A binder for this site on a TusA family sulfurtransferase from Thermoproteaceae faces a mixed surface: it has to cover exposed aliphatic and aromatic side chains while accommodating the charged groups among them. The structures here are models, and the verdict on whether a mutation strengthens, weakens or maintains binding comes from computation, not measurement.

Target sequence: MRIVARYSFSRDDSCHKMGLRHPAYILMEHLQRLAPGEAVEAATDDADWALTIETIAKAAGFKVEKRAEGPVAVLLIQKIL

Starting nanobody (VHH): QVQLQESGGGLVQAGGSLRLSCAASGRTVSDLSMGWYRQAPGKEREFVATIFRLGATMYADSVKGRFTISRDNAKNTVYLQMNSLKPEDTAVYYCAADEPPPEPSPSDYGKPPDYWGQGTQVTVSS

This is the structural model for those sequences.
């Protein structure tokens, strides 16, 4: 397994300055470009976004491992096949 | 080249509802991330809502629970359903669209959208 990128963002990130280029969006586009054996890591204290990312990634066939580091959820999202 | 055309704006009383439409041409809406911004007089343009290419949605805190973004691929159109409108929602509403980055990376944050509509006025009277 090879982690090819790490995405980090907080609940306090402002949507009016990021809009369509929010880190969660960029991460989800990156998932579509992963080769088998590659992974992306996401870290956020935004529980709603953590759940959304996990749900979408699992539905798209990615393996998701999740851990907590204090208030921060850390998701390891791997393309298996 | 993508062209975006908004419609559905108008005058409405506080507490009322409007639905904005954004018809796209030149590209299929399911291949883009699309969203809505608004600009009140004398203020900076601000993000309202987005529907990402892969289906997730995001809303500004000021509109959560009141506004709903949706996509109709058959009509190549994105909608913004605006309920429980307040005078503070008065603005020109712009449809925007963005191409997926060719090589996504953590450094791609914060760029303005690639494409914009002409805007539609929403006025909410008290």
């Amino acid at each position: 397994m090879r982690i090819v990128a790490r995405y980090s963002f907080s609940r306090d990130d402002s949507c009016h300055k990021m809009g369509l280029r929010h880190p969660a969006y960029i991460l989800m586009e990156h998932l579509q470009r992963l080769a088998p054996g590659e992974a992306v890591e996401a870290a956020t204290d935004d529980a709603d976004w953590a759940l959304t990312i996990e749900t979408i990634a699992k539905a798209a066939g990615f393996k998701v491992e999740k851990r907590a580091e204090g208030p921060v959820a850390v998701l390891l999202i791997q393309k298996i096949l | 080249q993508v062209q975006l055309q908004e419609s559905g704006g108008g005058l409405v009383q506080a507490g009322g509802s409007l639905r904005l439409s954004c018809a796209a041409s030149g590209r299929t809406v399911s291949d883009l991330s699309m969203g809505w911004y608004r600009q009140a007089p004398g203020k900076e343009r601000e993000f309202v809502a987005t529907i990402f290419r892969l289906g997730a949605t995001m809303y500004a805190d000021s509109v959560k629970g009141r506004f709903t973004i949706s996509r109709d691929n058959a009509k190549n159109t994105v909608y913004l359903q605006m309920n429980s409108l307040k005078p503070e929602d008065t603005a020109v509403y712009y449809c925007a669209a963005d191409e997926p980055p060719p090589e996504p990376s953590p450094s791609d944050y914060g760029k303005p959208p690639d494409y914009w509509g002409q805007g539609t006025q929403v006025t909410v009277s008290s």

Numbering is sequential along each chain and follows no antibody scheme. Each variant is made from, and compared with, the template, meaning the best design so far. All mutations are in the nanobody.

Pro101Tyr, in CDR3, is predicted to be strongly deleterious. The proline rests against target Tyr25 and Glu29, and its backbone hydrogen-bonds to target Arg33. With tyrosine, no reliable binding mode emerges, possibly because the aromatic ring is too bulky here.

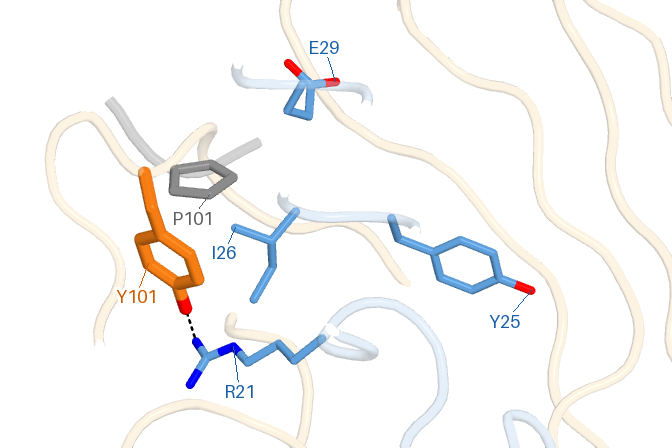
Pro101Tyr with target Arg21, Tyr25, Ile26 and Glu29; close-ups show the old side chain in gray, the new in orange and target residues in blue. The close-ups each come from a single predicted structure, whose polar contacts are dashed; only those that persist from model to model count as bonds in the text.

Pro101Glu also ranks far lower than the starting design. The complex cannot be modelled with confidence, but a carboxylate in place of the proline ring would plausibly be repelled by target Glu29.

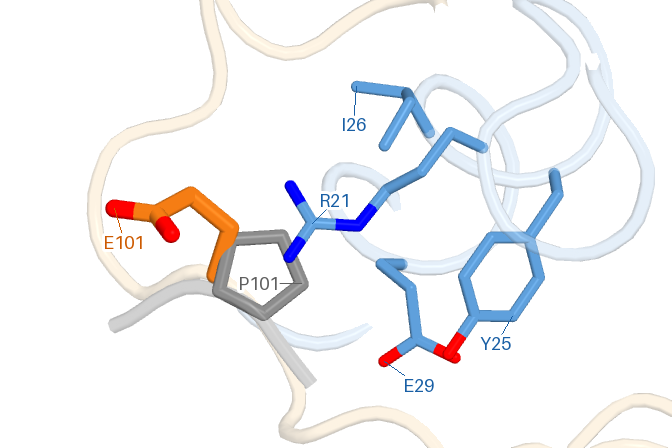
Pro101Glu with target Arg21, Tyr25, Ile26 and Glu29.

Asp108Tyr+Tyr109Ser, further along CDR3, is predicted to be beneficial and becomes the template. Tyr108 keeps the aspartate's contact with target Ile26 and also reaches target Arg21, while the smaller Ser109 still meets target Pro23. Elsewhere, binder Asp61 gains a salt bridge to target Arg11, and some packing contacts come and go. An aromatic ring may cover the isoleucine and the arginine's aliphatic stem better than a carboxylate does, but neither mutation is tested alone.

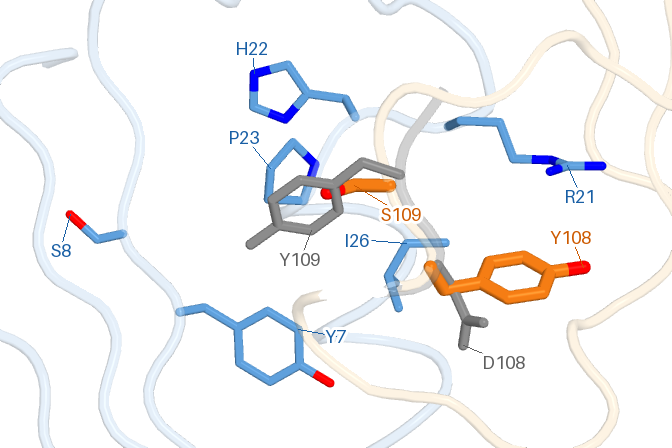
Asp108Tyr+Tyr109Ser with target Tyr7, Arg21, Pro23 and Ile26.

For Asp98Tyr, in CDR3, the predicted effect is negative. The tyrosine lies against target Arg21 and Tyr25 but gives up the aspartate's salt bridge to Arg21, and binder Tyr37 loses its hold on target Leu20. The added packing apparently does not repay these losses.

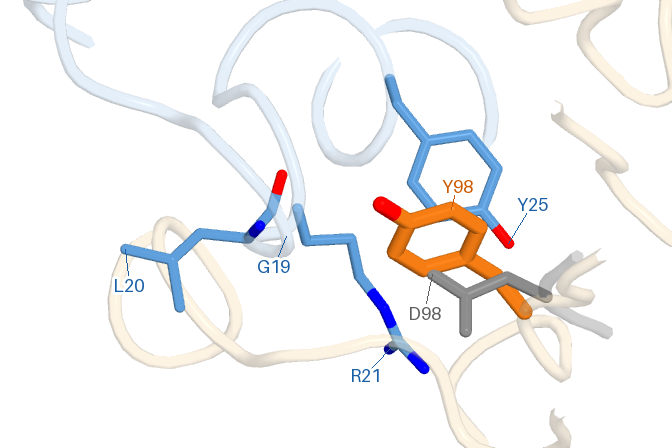
Asp98Tyr with target Gly19, Leu20, Arg21 and Tyr25.

Pro106Ser is predicted to be very harmful. This CDR3 proline sits on Ala5 and Tyr7 in a target strand, and the serine variant has no dependable placement. A small polar residue probably supplies neither the nonpolar surface nor the loop rigidity of proline.

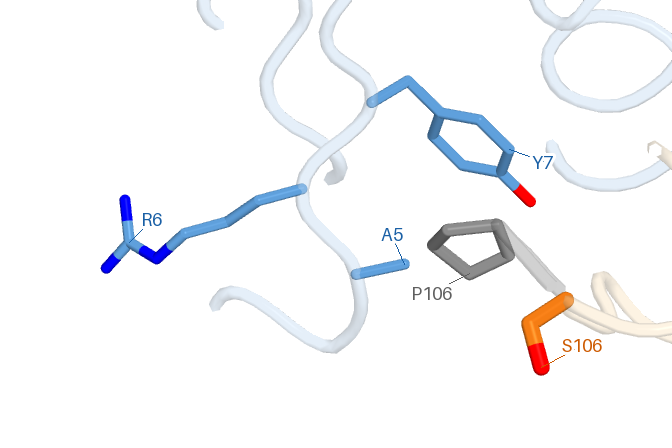
Pro106Ser, laid onto the earlier design's pose, with target Ala5, Arg6 and Tyr7.

Pro102Gly, also in CDR3, ranks lower. Both residues make the same backbone hydrogen bond to target Arg33, and only a contact between binder Asp61 and target Cys15 disappears. The local contacts do not explain the result, though glycine may loosen the loop.

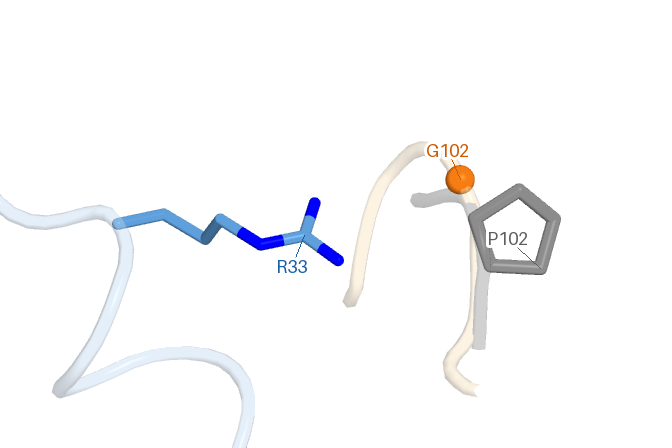
Pro102Gly with target Arg33.

Pro101Glu, now on the template carrying Tyr108 and Ser109, is again predicted to be strongly deleterious. The proline still adjoins target Glu29, and the variant again yields no trustworthy complex, consistent with repulsion between like charges.

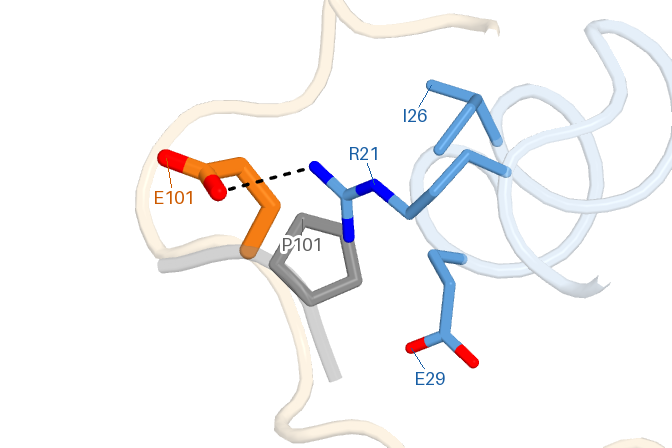
Pro101Glu with target Arg21, Ile26 and Glu29.

Lys111Gln is predicted to be neutral and is not retained. Lysine and glutamine alike only graze target Arg21, which suggests that this CDR3 side chain contributes little.

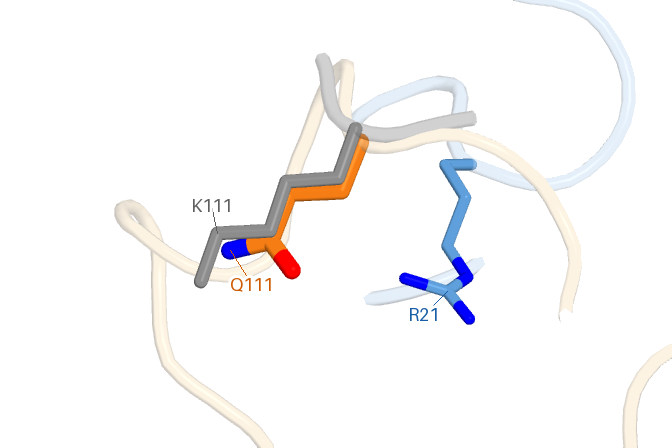
Lys111Gln with target Arg21.

Ala56Val, in CDR2, is predicted to be helpful and is carried forward. Alanine scarcely reaches target Ile56, whereas valine packs against target Trp49 and Thr52. Nearby, binder Arg53 and Leu54 gain contacts with target Tyr25 and Met28, respectively. The branched side chain appears to fill a largely hydrophobic space that a methyl group leaves open.

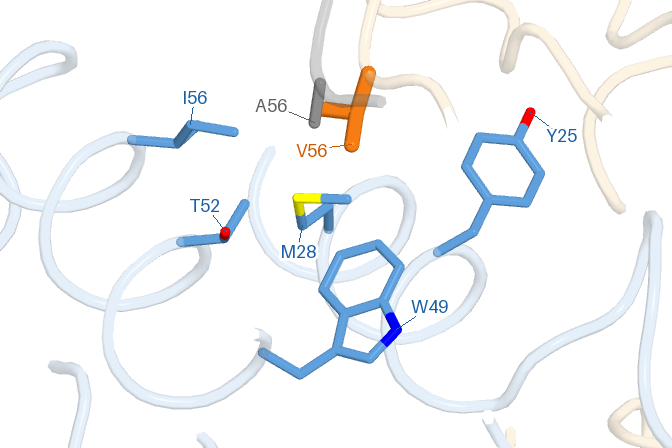
Ala56Val with target Tyr25, Met28, Trp49, Thr52 and Ile56.

Pro101Leu has a positive predicted effect and joins the template. Like proline, leucine contacts target Ile26 and Glu29 and bonds to target Arg33 through its backbone. The differences lie elsewhere: binder Thr50 replaces binder Ser33 as a hydrogen-bond partner of target Tyr25, binder Tyr37 gains a bond to the backbone of target Met18, and some packing on target Leu20 is lost. Given the tyrosine and glutamate results, position 101 seems to suit a moderately sized aliphatic residue.

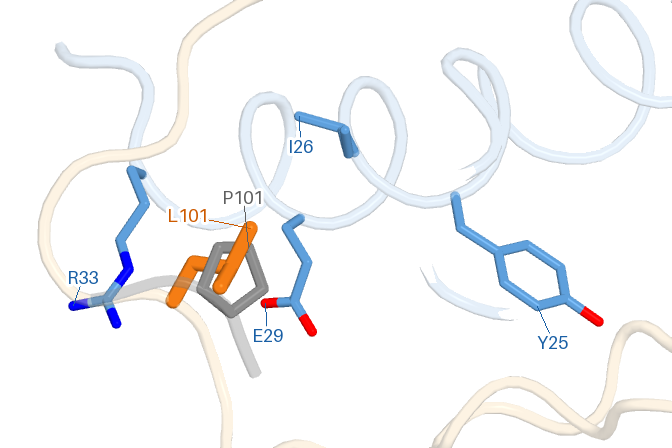
Pro101Leu with target Tyr25, Ile26, Glu29 and Arg33.

Val56Ala+Ser109Tyr, which restores two starting residues, ranks far lower. In the template, Val56 touches target Tyr25, Met28, Trp49 and Ile56 and forms a backbone hydrogen bond to Tyr25; alanine merely brushes this patch. Tyr109 adds contacts with target Tyr7 and Ile26 and a bond to the backbone of target Ser8, while binder Pro106 loses target Ala5. Lost valine packing is a likely contributor, given the earlier Ala56Val result, but the tyrosine's share is unresolved.

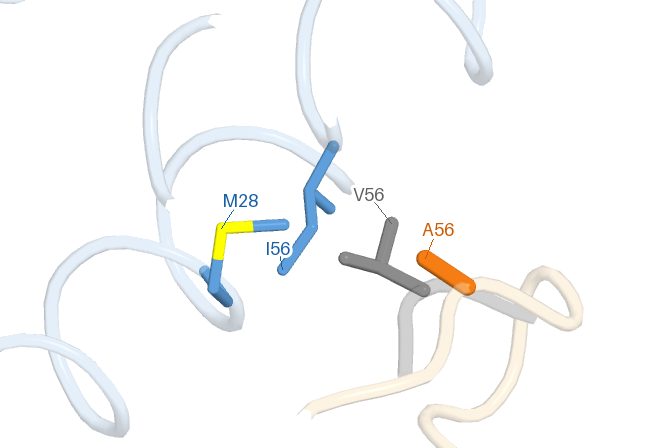
Val56Ala, with the old binder laid onto the new pose, beside target Met28 and Ile56.

The predicted effect of Asp98Leu is strongly negative. Leucine trades the salt bridge for packing against target Leu20 and Arg21, and binder Leu101 loses contact with target Glu29. Since tyrosine also ranks lower here, the charge pair with Arg21 is probably what this position provides.

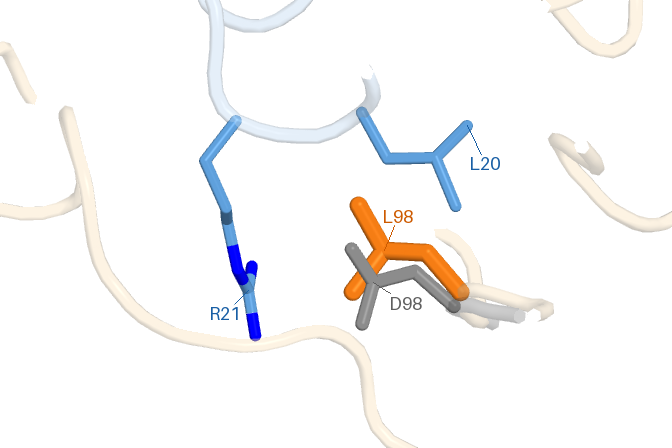
Asp98Leu with target Leu20 and Arg21.

Met58Leu+Pro106Asp is predicted to be highly deleterious. In the template, Met58 of CDR2 lies among target Gly19, His22, Tyr25 and Trp49, while Pro106 covers target Ala5 and Tyr7. The variant has no convincing bound arrangement, and with two packing sites altered together, the loss cannot be assigned to either.

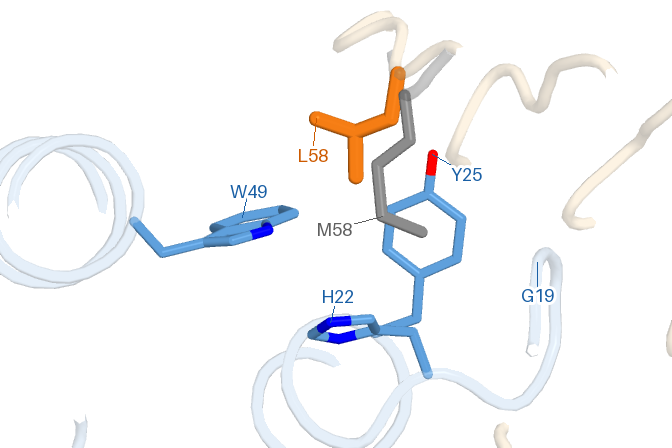
Met58Leu, laid onto the earlier design's pose, with target Gly19, His22, Tyr25 and Trp49.

Leu101Pro+Pro106Ser ranks far lower too. It removes the leucine beside target Ile26 and Glu29 along with the proline on the target strand, leaving the binding mode uncertain. Earlier single mutations favor Leu101 and Pro106 over these replacements, so both changes may contribute.

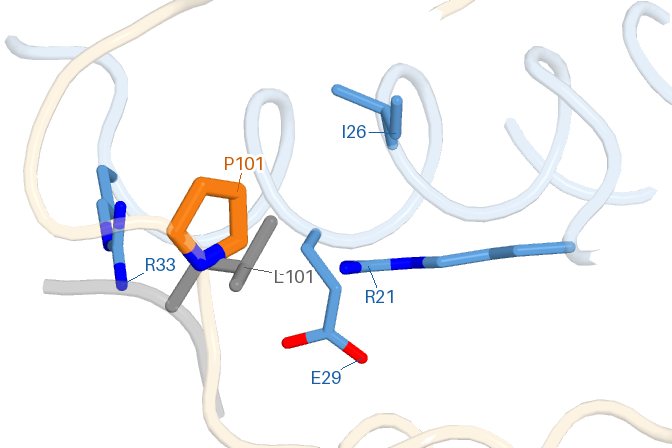
Leu101Pro with target Arg21, Ile26, Glu29 and Arg33.

Ser33Thr, in CDR1, is predicted to be very harmful. The serine makes only glancing contact with target Leu20 and Glu29, yet the threonine variant cannot be placed reliably. The contacts do not account for this; there may be too little room for a branched side chain.

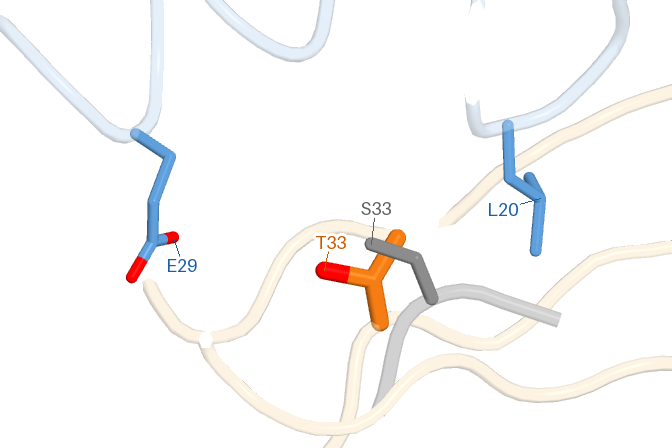
Ser33Thr with target Leu20 and Glu29.

Arg53Gln+Met58Leu, both in CDR2, has a strongly negative predicted effect. Gln53 forfeits the arginine's salt bridge to target Glu29 and finds no lasting partner. Leu58 keeps target His22 but loses Gly19, Tyr25 and Trp49, perhaps because it lacks the reach and flexibility of methionine. Binder Tyr37 and Thr50 also shed contacts. Either mutation, or both, could be responsible.

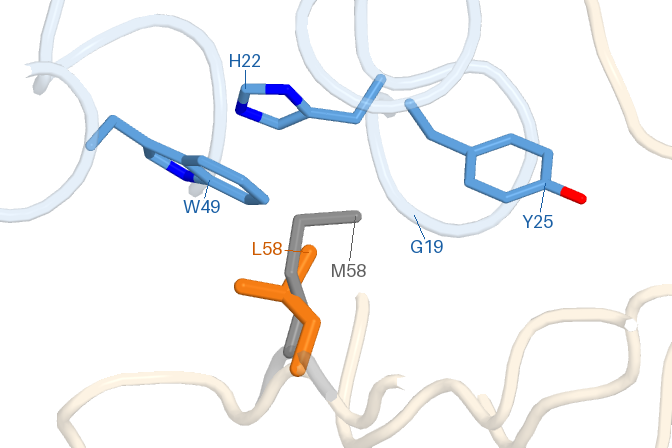
Met58Leu with target Gly19, His22, Tyr25 and Trp49.

Lys111Glu is predicted to be harmless but brings no gain, so the template keeps lysine. Glutamate turns a marginal contact with target Arg21 into a salt bridge, while binder Pro112 loses its backbone hydrogen bond to that arginine. The changes may cancel, or an arginine already paired with binder Asp98 may gain little from another carboxylate.

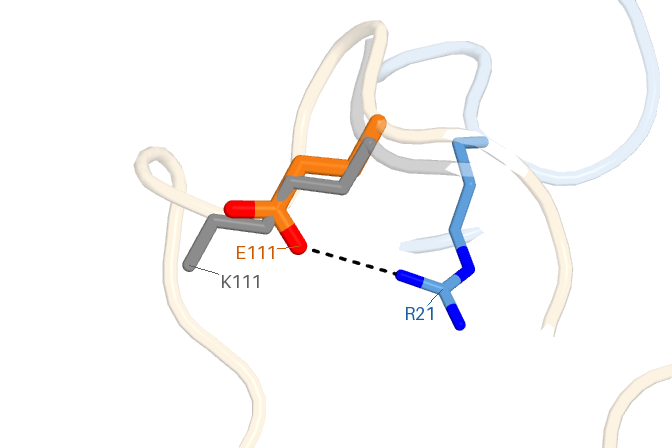
Lys111Glu with target Arg21.

Pro106Glu is predicted to be strongly deleterious. Glutamate keeps contact with target Tyr7 and bonds to the backbone of target Ser8, but loses target Ala5. Binder Thr50 also loses its backbone bond to target Tyr25, and binder Val56 its contact with target Met28. As with serine, a polar side chain seems a poor substitute for the rigid, nonpolar ring.

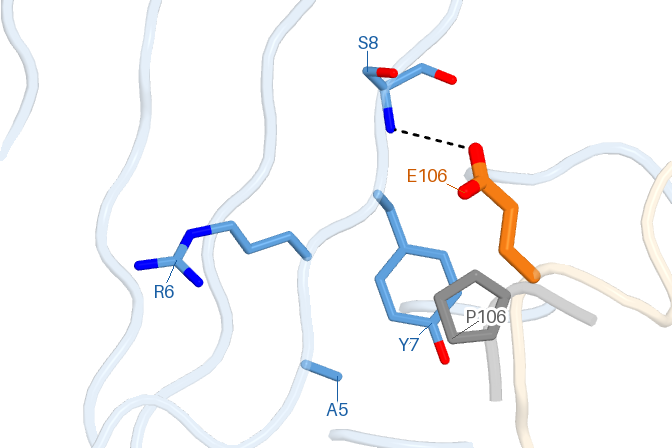
Pro106Glu with target Ala5, Arg6, Tyr7 and Ser8.

The best design overall is Ala56Val+Pro101Leu+Asp108Tyr+Tyr109Ser. It ranks far higher than the start, and its interface is modelled with confidence.

Final sequence: QVQLQESGGGLVQAGGSLRLSCAASGRTVSDLSMGWYRQAPGKEREFVATIFRLGVTMYADSVKGRFTISRDNAKNTVYLQMNSLKPEDTAVYYCAADEPLPEPSPSYSGKPPDYWGQGTQVTVSS

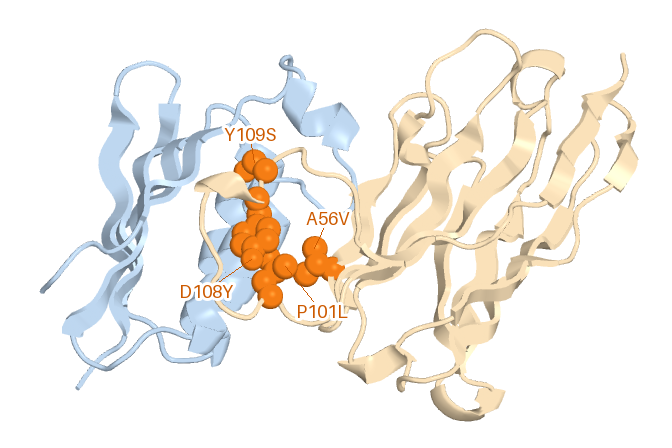
The whole final complex, with the target in pale blue, the binder in pale orange and side chains that differ from the start as orange spheres.

Against this target, the predictions favor nonpolar packing flanked by charge pairs. In CDR2, they favor valine over alanine at 56, facing target Tyr25, Met28, Trp49 and Ile56. Binder Met58 extends that packing and binder Arg53 pairs with target Glu29, although neither is tested alone. In CDR3, they favor aspartate at 98 opposite target Arg21, leucine at 101 against target Ile26 and Glu29, proline at 102, proline at 106 on target Ala5 and Tyr7, and Tyr108 together with Ser109. Binder Tyr37, Phe47, Thr50, Phe52 and Pro104 also carry the modelled interface but are not varied, while position 111 accepts lysine, glutamine or glutamate. The predictions disfavor hydrophobic replacements at 98, tyrosine or glutamate at 101, glycine at 102, polar or acidic residues at 106 and threonine at 33, even where the replacement brings new contacts.